Scientist: The target is a minor capsid protein from Niallia, possibly a single domain: MDFLDRMLDKLEADVKLFTFVKRGLLAEGNSIAVRSTPTPPNVRYLNNDKLDNYGFQFLVRHKDVLIAENTIQTIYEYLDNKQDVESQDGSFTLVKIDVSTMPNWVGMSGRNEYEYTALFQAELYINGGLQ

The starting minibinder is: HDRDRGRGRSDREREEERRRERDQRAAAIVFDLRLKYALEDFAANIDLGRLAAERTWKNLNNARKTLAKASPEDRAEKSVLLEAAYALVAPYLN

Folding the sequences together gives this model.
């Protein structure tokens, strides 16, 4: 299931960011990263089909506080209620993306770099794959 | 084996039909959810008046795009629900 990659493809195509988004951990210096987060319990129904929650978190670090704050805010505004992220292989159908934790300041690195974060949840419809 | 050339094409056609049917079924279910969520959000934020209606109108437009991917039968049936939702919201845009 390729939701995170397809979401990043859409985000980076539509939004000008100061750097590419890394999977996992922030790189040294000015950086943006995304990682999956623990999900709430799944809802299972509809003939082995299921409605999954997929949690993910963006982290932004930048030496310029306005760039760090504006970047996480722009990501939030772009992703909030987004419904047009499509799978390439039919592994999911996105219902919507909701913000679960609003953009907020995390702290400073030891190099006077500002770190911000926001957390999201994507609701994904997944066919049971009986065929 | 050599008989599978014709069967390979027929098997591909069957797989494509099953995928289309799964995609149409997914679209119908996701439409129901998106319509439900749009109306729930509208009701929860009704005190915001026009702002709630504008947000809901955008959500209904997204639901309409999803419904276009459903089967012809589902499109015909569910379009009635979608148009009723638009009619419910429209007075709040003025």
């Amino acid at each position: 299931m390729d939701f995170l990659d397809r979401m990043l493809d859409k985000l980076e195509a539509d939004v000008k960011l100061f750097t590419f988004v890394k999977r996992g951990l922030l790189a040294e210096g000015n950086s943006i990263a995304v990682r999956s987060t623990p999900t709430p319990p799944n809802v299972r129904y509809l003939n082995n089909d299921k409605l999954d929650n997929y949690g993910f978190q963006f982290l932004v670090r930048h030496k310029d506080v306005l760039i760090a704050e504006n970047t996480i805010q722009t990501i939030y505004e772009y992703l909030d209620n987004k419904q047009d992220v499509e799978s390439q292989d039919g592994s999911f159908t996105l219902v919507k993306i909701d913000v679960s934790t609003m953009p907020n300041w995390v702290g400073m690195s030891g190099r006077n770099e500002y770190e911000y974060t926001a957390l999201f949840q994507a609701e994904l419809y997944i066919n049971g794959g009986l065929q | 084996h050599d008989r599978d050339r014709g069967r390979g094409r027929s098997d591909r056609e069957r797989e494509e039909e099953r995928r289309r049917e799964r995609d149409q079924r997914a679209a119908a279910i996701v439409f129901d959810l998106r319509l439900k969520y749009a109306l729930e959000d509208f009701a929860a934020n009704i005190d915001l008046g026009r702002l709630a209606a504008e947000r809901t109108w955008k959500n209904l437009n997204n639901a309409r795009k999803t419904l276009a991917k459903a089967s012809p039968e589902d499109r015909a049936e569910k379009s009635v629900l979608l148009e009723a939702a638009y009619a419910l919201v429209a007075p709040y845009l003025n």

Colleague: The structures, and whether each change helps or hurts binding, are computed predictions that no measurement has confirmed.

Scientist: What does V30I+R34K do to the binder?

Colleague: It underperforms badly in silico. In the binder's first helix, V30 rests against target T93, V95 and Y125, while R34 hydrogen-bonds to the target's Q83 side chain and the backbone of Q83, L94 and V95. Isoleucine adds bulk and lysine offers fewer hydrogen bonds, so either could be responsible. The mutant has no reliable placement on the target.

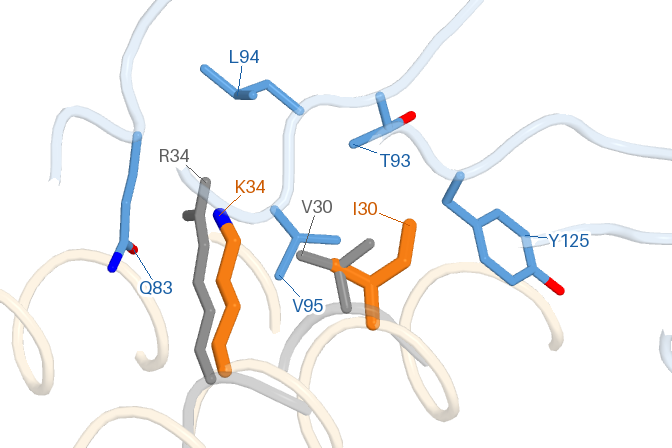
V30I+R34K near target Q83, V95 and Y125, with old side chains gray, new ones orange and target residues blue. Dashes in these pictures mark polar contacts in a single prediction; some don't hold up in repeat predictions, and the text doesn't count them.

Scientist: And R34W alone?

Colleague: That underperforms the starting design by a wide margin in silico, with no dependable binding mode. Tryptophan's rigid ring probably cannot reach the backbone groups that arginine's flexible, charged side chain engages.

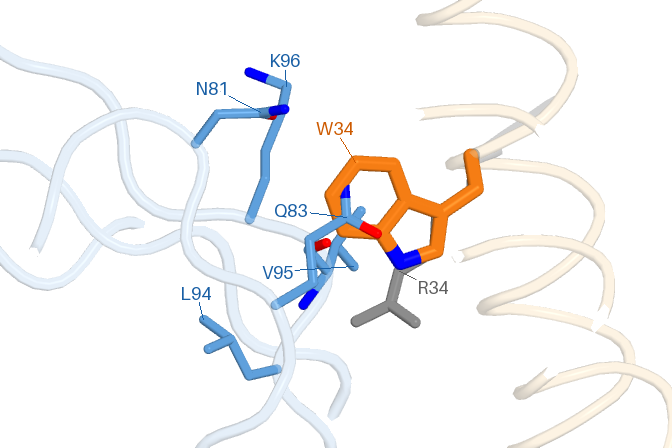
R34W, overlaid on the earlier pose, near target Q83, L94 and V95.

Scientist: What about R18K?

Colleague: It performs about the same in silico. Neither residue at this first-helix position touches the target consistently, and the positive charge is preserved. The starting sequence remains the working design.

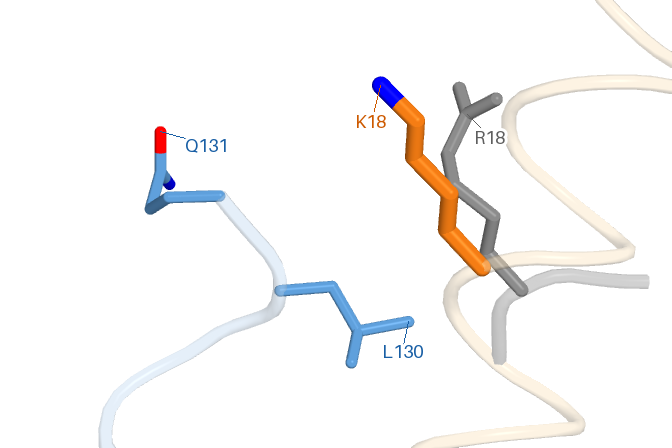
R18K with target L130 and Q131.

Scientist: How does R22Y+N62G fare?

Colleague: In silico, it underperforms. Binder R22, in the first helix, lies against target N127, and N62, in the second, contacts and hydrogen-bonds to target Q83. Glycine removes that side chain and tends to loosen helices, but the mutant's placement is uncertain and the two effects cannot be separated.

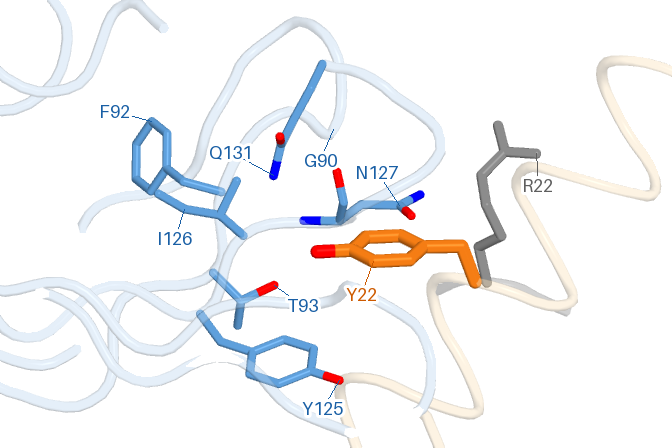
R22Y near target F92, Y125 and N127.

Scientist: What happens with V30R?

Colleague: It underperforms severely in silico, and no convincing complex emerges. Valine fits against the target's strand residues T93, V95 and Y125. A long, charged arginine is probably too large and too polar for that spot.

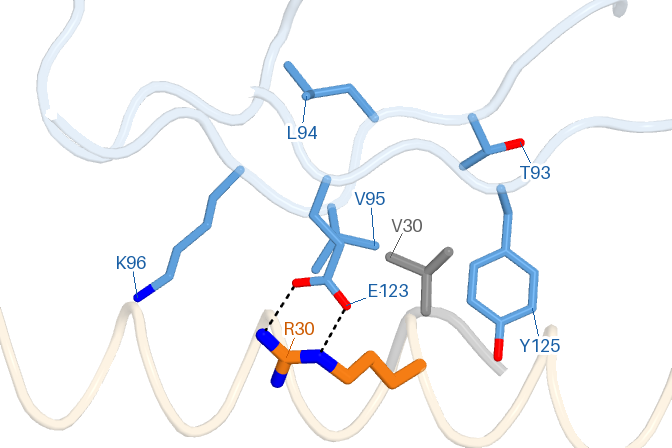
V30R near target T93, V95 and Y125.

Scientist: And R22N+Y37F?

Colleague: This pair underperforms heavily in silico, with its position unresolved. Binder Y37, in the first helix, leans on target V95 and K96 and hydrogen-bonds to E123. Phenylalanine lacks the hydroxyl for that bond, while asparagine at 22 has less reach toward target N127. Either loss could matter.

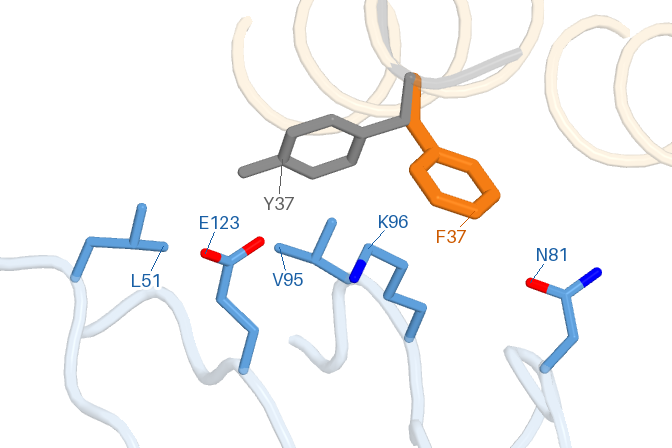
Y37F, overlaid on the earlier pose, near target V95, K96 and E123.

Scientist: What comes of I29Y+N59R?

Colleague: It underperforms the working design in silico. The binder's I29, in the first helix, touches target Y125, and its N59, in the second, hydrogen-bonds to target N81. Both replacements are larger and might crowd those contacts, though the predicted arrangement is too uncertain to tell.

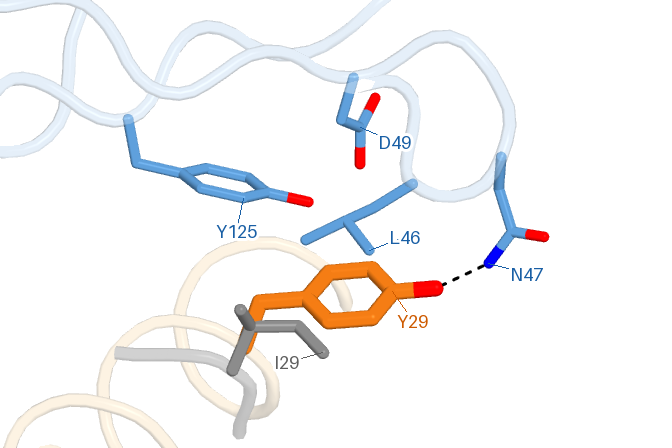
I29Y near target N47, D49 and Y125.

Scientist: How about R18K+R34Y?

Colleague: It underperforms by a long way in silico, without a trustworthy fit. Since R18K alone makes little difference, R34Y is the likely cause. Like tryptophan, tyrosine puts a stiff ring where arginine bonds to the target backbone.

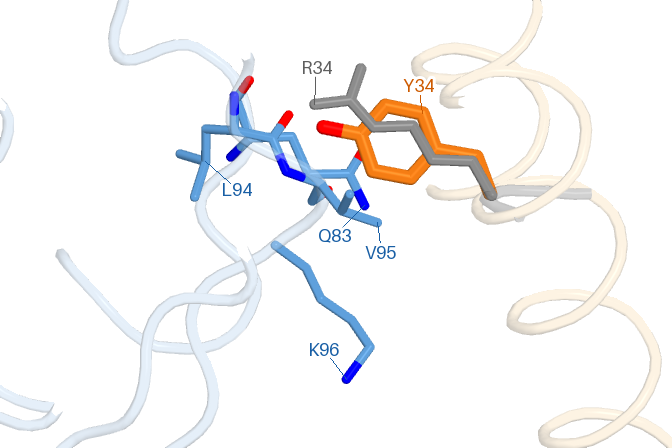
R34Y, overlaid on the earlier pose, near target Q83, L94 and V95.

Scientist: And I29F+R34Y?

Colleague: In silico it underperforms sharply, and its placement is again unclear. Phenylalanine at 29 could in principle stack on target Y125, but it comes with the loss of arginine's hydrogen bonds at 34, so its own effect is unknown.

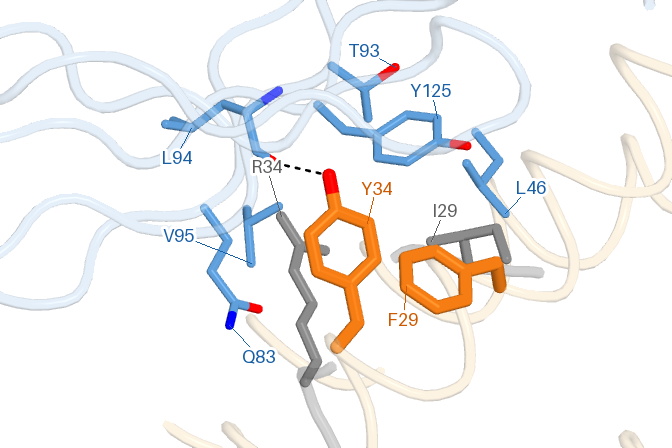
I29F+R34Y near target Q83, V95 and Y125.

Scientist: What does N62R do?

Colleague: It underperforms in silico, yielding no reliable complex. Asparagine's short amide bonds to target Q83, and arginine may be too long, or unsuitably charged, to take its place.

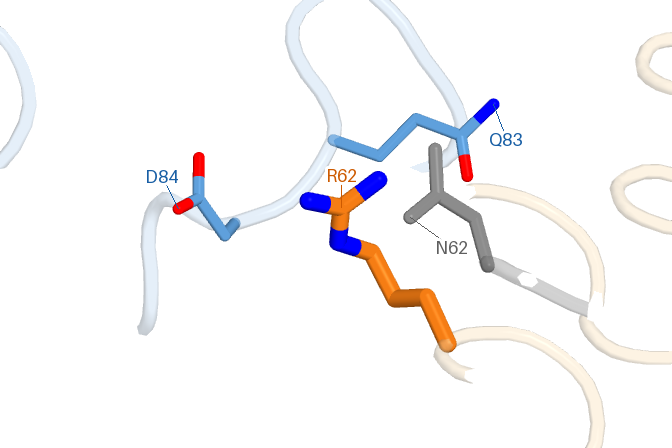
N62R beside target Q83 and D84.

Scientist: What about R22N by itself?

Colleague: This design underperforms in silico, with an uncertain binding mode. The shorter side chain may give up the contact with target N127. The drop is smaller than with R22N+Y37F, which suggests that the hydroxyl of binder Y37 also contributes.

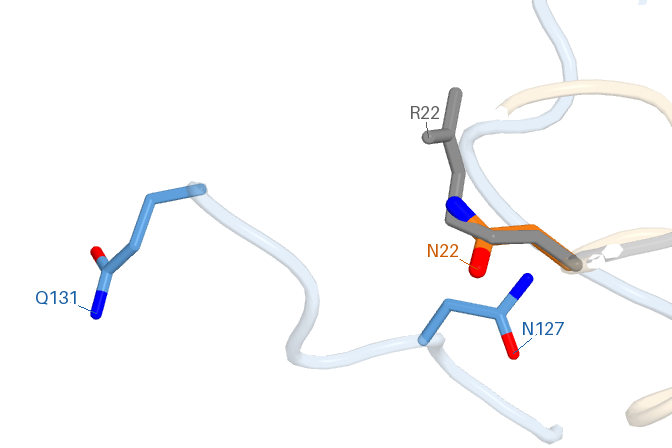
R22N with target N127 and Q131.

Scientist: How does R34K+N62S compare?

Colleague: It outperforms the starting sequence in silico and becomes the working design. Binder S62 keeps both the contact and the hydrogen bond with target Q83. K34 rests against target V95 but makes none of arginine's hydrogen bonds, so the contacts don't explain the gain. Lysine is evidently tolerated here, which casts suspicion on V30I in the earlier pair, although S62 might be compensating.

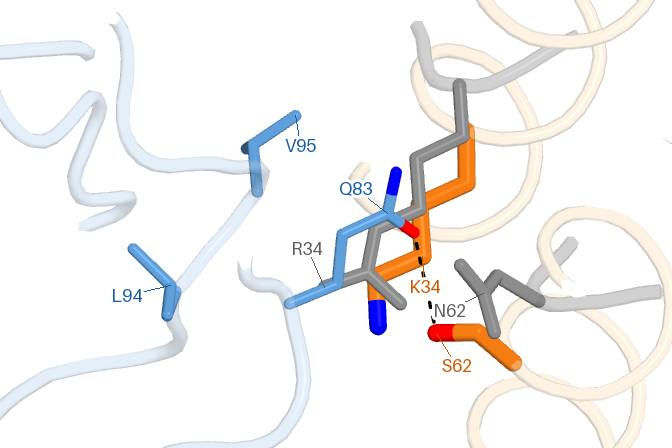
R34K+N62S near target Q83, L94 and V95.

Scientist: From there, what about R22K+S62Q?

Colleague: In silico, it outperforms the working design, and both mutations carry forward. Binder K22 still touches target N127 and adds a hydrogen bond to the backbone of G128. Q62 stays against target Q83 but loses serine's hydrogen bond. The new backbone bond may outweigh that loss, but neither mutation is isolated.

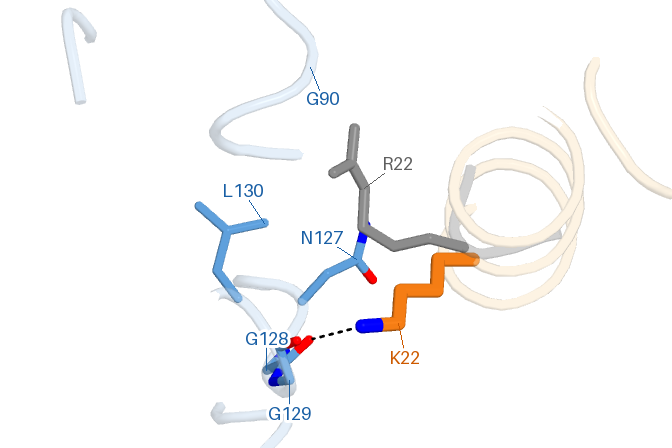
R22K near target N127 and G128.

Scientist: And V30S?

Colleague: It underperforms drastically in silico, with no settled position on the target. Small, polar serine probably leaves the surface of target T93, V95 and Y125 poorly covered. Together with V30R, that points to a need for a compact nonpolar side chain.

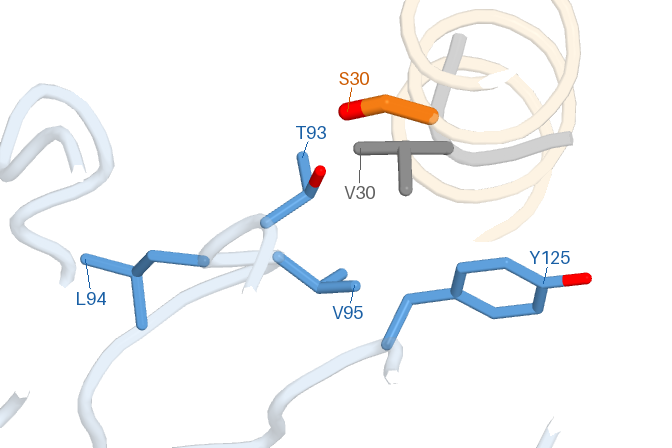
V30S near target T93, V95 and Y125.

Scientist: What is the result for A26Q+Q62T?

Colleague: It underperforms by a large margin in silico. Binder A26, in the first helix, sits against target Y125, where glutamine may not have room. Threonine at 62 is branched and less suited to a helix, and could disturb the contact with target Q83. Without a credible complex, the cause stays open.

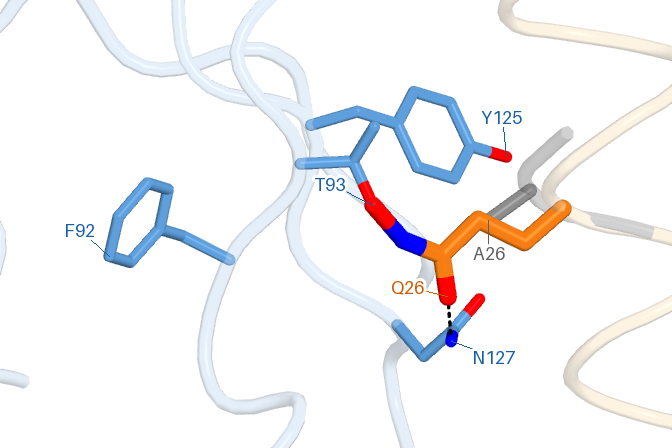
A26Q near target T93, Y125 and N127.

Scientist: How does K34M+N59D do?

Colleague: In silico it underperforms badly, and its placement is unreliable. In the working design, K34 touches target Q83 and V95 and now hydrogen-bonds to the Q83 backbone, while N59 bonds to target N81 and Q83. Neither methionine nor charged aspartate has a side-chain hydrogen-bond donor, so both mutations may weaken this polar cluster.

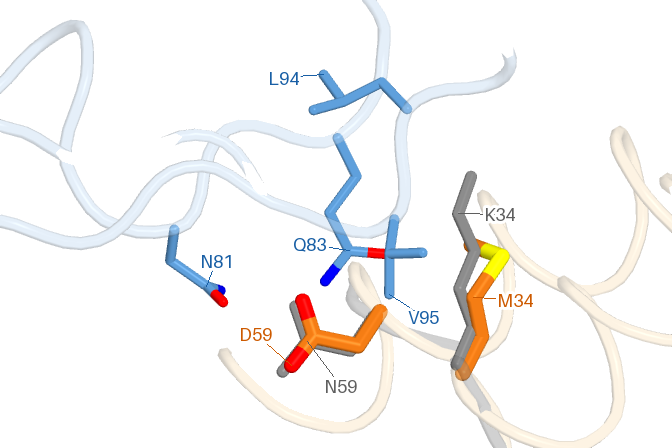
K34M+N59D, overlaid on the earlier pose, near target N81, Q83 and V95.

Scientist: And K22F?

Colleague: It outperforms the working design by a wide margin in silico and replaces it. Lysine's bond to target G128 is gone, but phenylalanine nestles against target G90, F92, Y125, I126 and N127. Binder R25 also gains a hydrogen bond to N127. Covering that partly hydrophobic patch probably drives the gain. The earlier tyrosine at 22 may have been hampered by its hydroxyl, by N62G or by the different background.

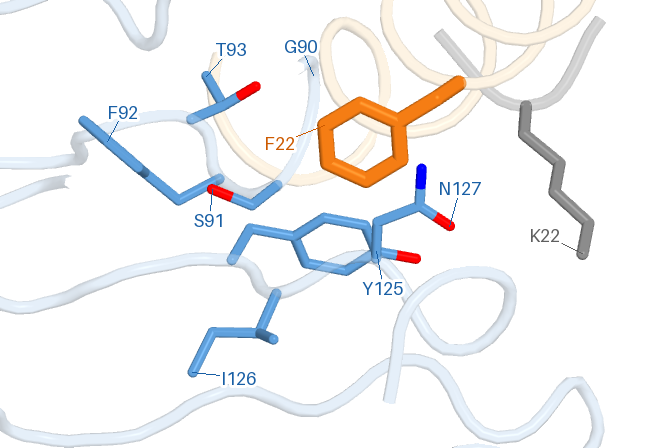
K22F among target G90, F92, Y125, I126 and N127.

Scientist: Which design is best overall?

Colleague: That last one, which carries R22F+R34K+N62Q relative to the start and far outperforms it in silico, with a confidently modelled interface: HDRDRGRGRSDREREEERRREFDQRAAAIVFDLKLKYALEDFAANIDLGRLAAERTWKNLNQARKTLAKASPEDRAEKSVLLEAAYALVAPYLN

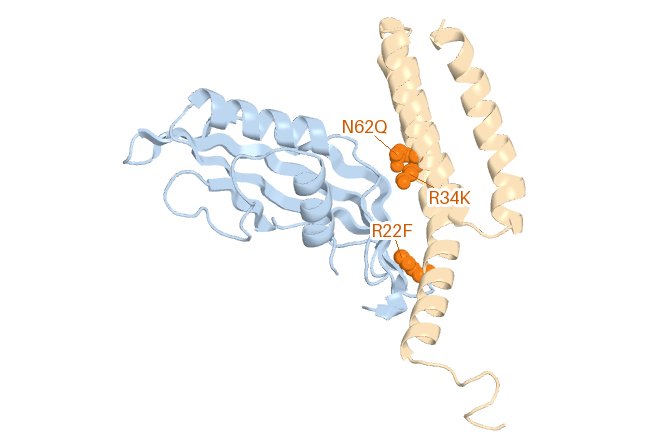
The final complex, with the target pale blue, the binder pale orange and the changed side chains as orange spheres.

Scientist: So what does this target want from a binder?

Colleague: The predictions favor a helix that lays nonpolar side chains across the target's strands. That means phenylalanine at binder position 22 by target F92 and Y125, A26 and I29 against Y125, valine at 30 over T93, V95 and Y125, and L33 on L51 and V95. Binder Y37 adds a ring on target V95 and K96 and a hydroxyl for E123.

Polar contacts surround that core. A flexible, positively charged residue at binder 34, together with N59 and glutamine or serine at 62, engages the target around N81 and Q83. Binder R25 and K69 form salt bridges with target D49 and E86, respectively, though neither was varied.

The predictions argue against arginine or serine at binder position 30, large rings at 34, asparagine at 22 and arginine at 62. Enlarging 26 or 29, replacing N59 or removing the Y37 hydroxyl also looks risky, but that evidence comes only from paired mutations.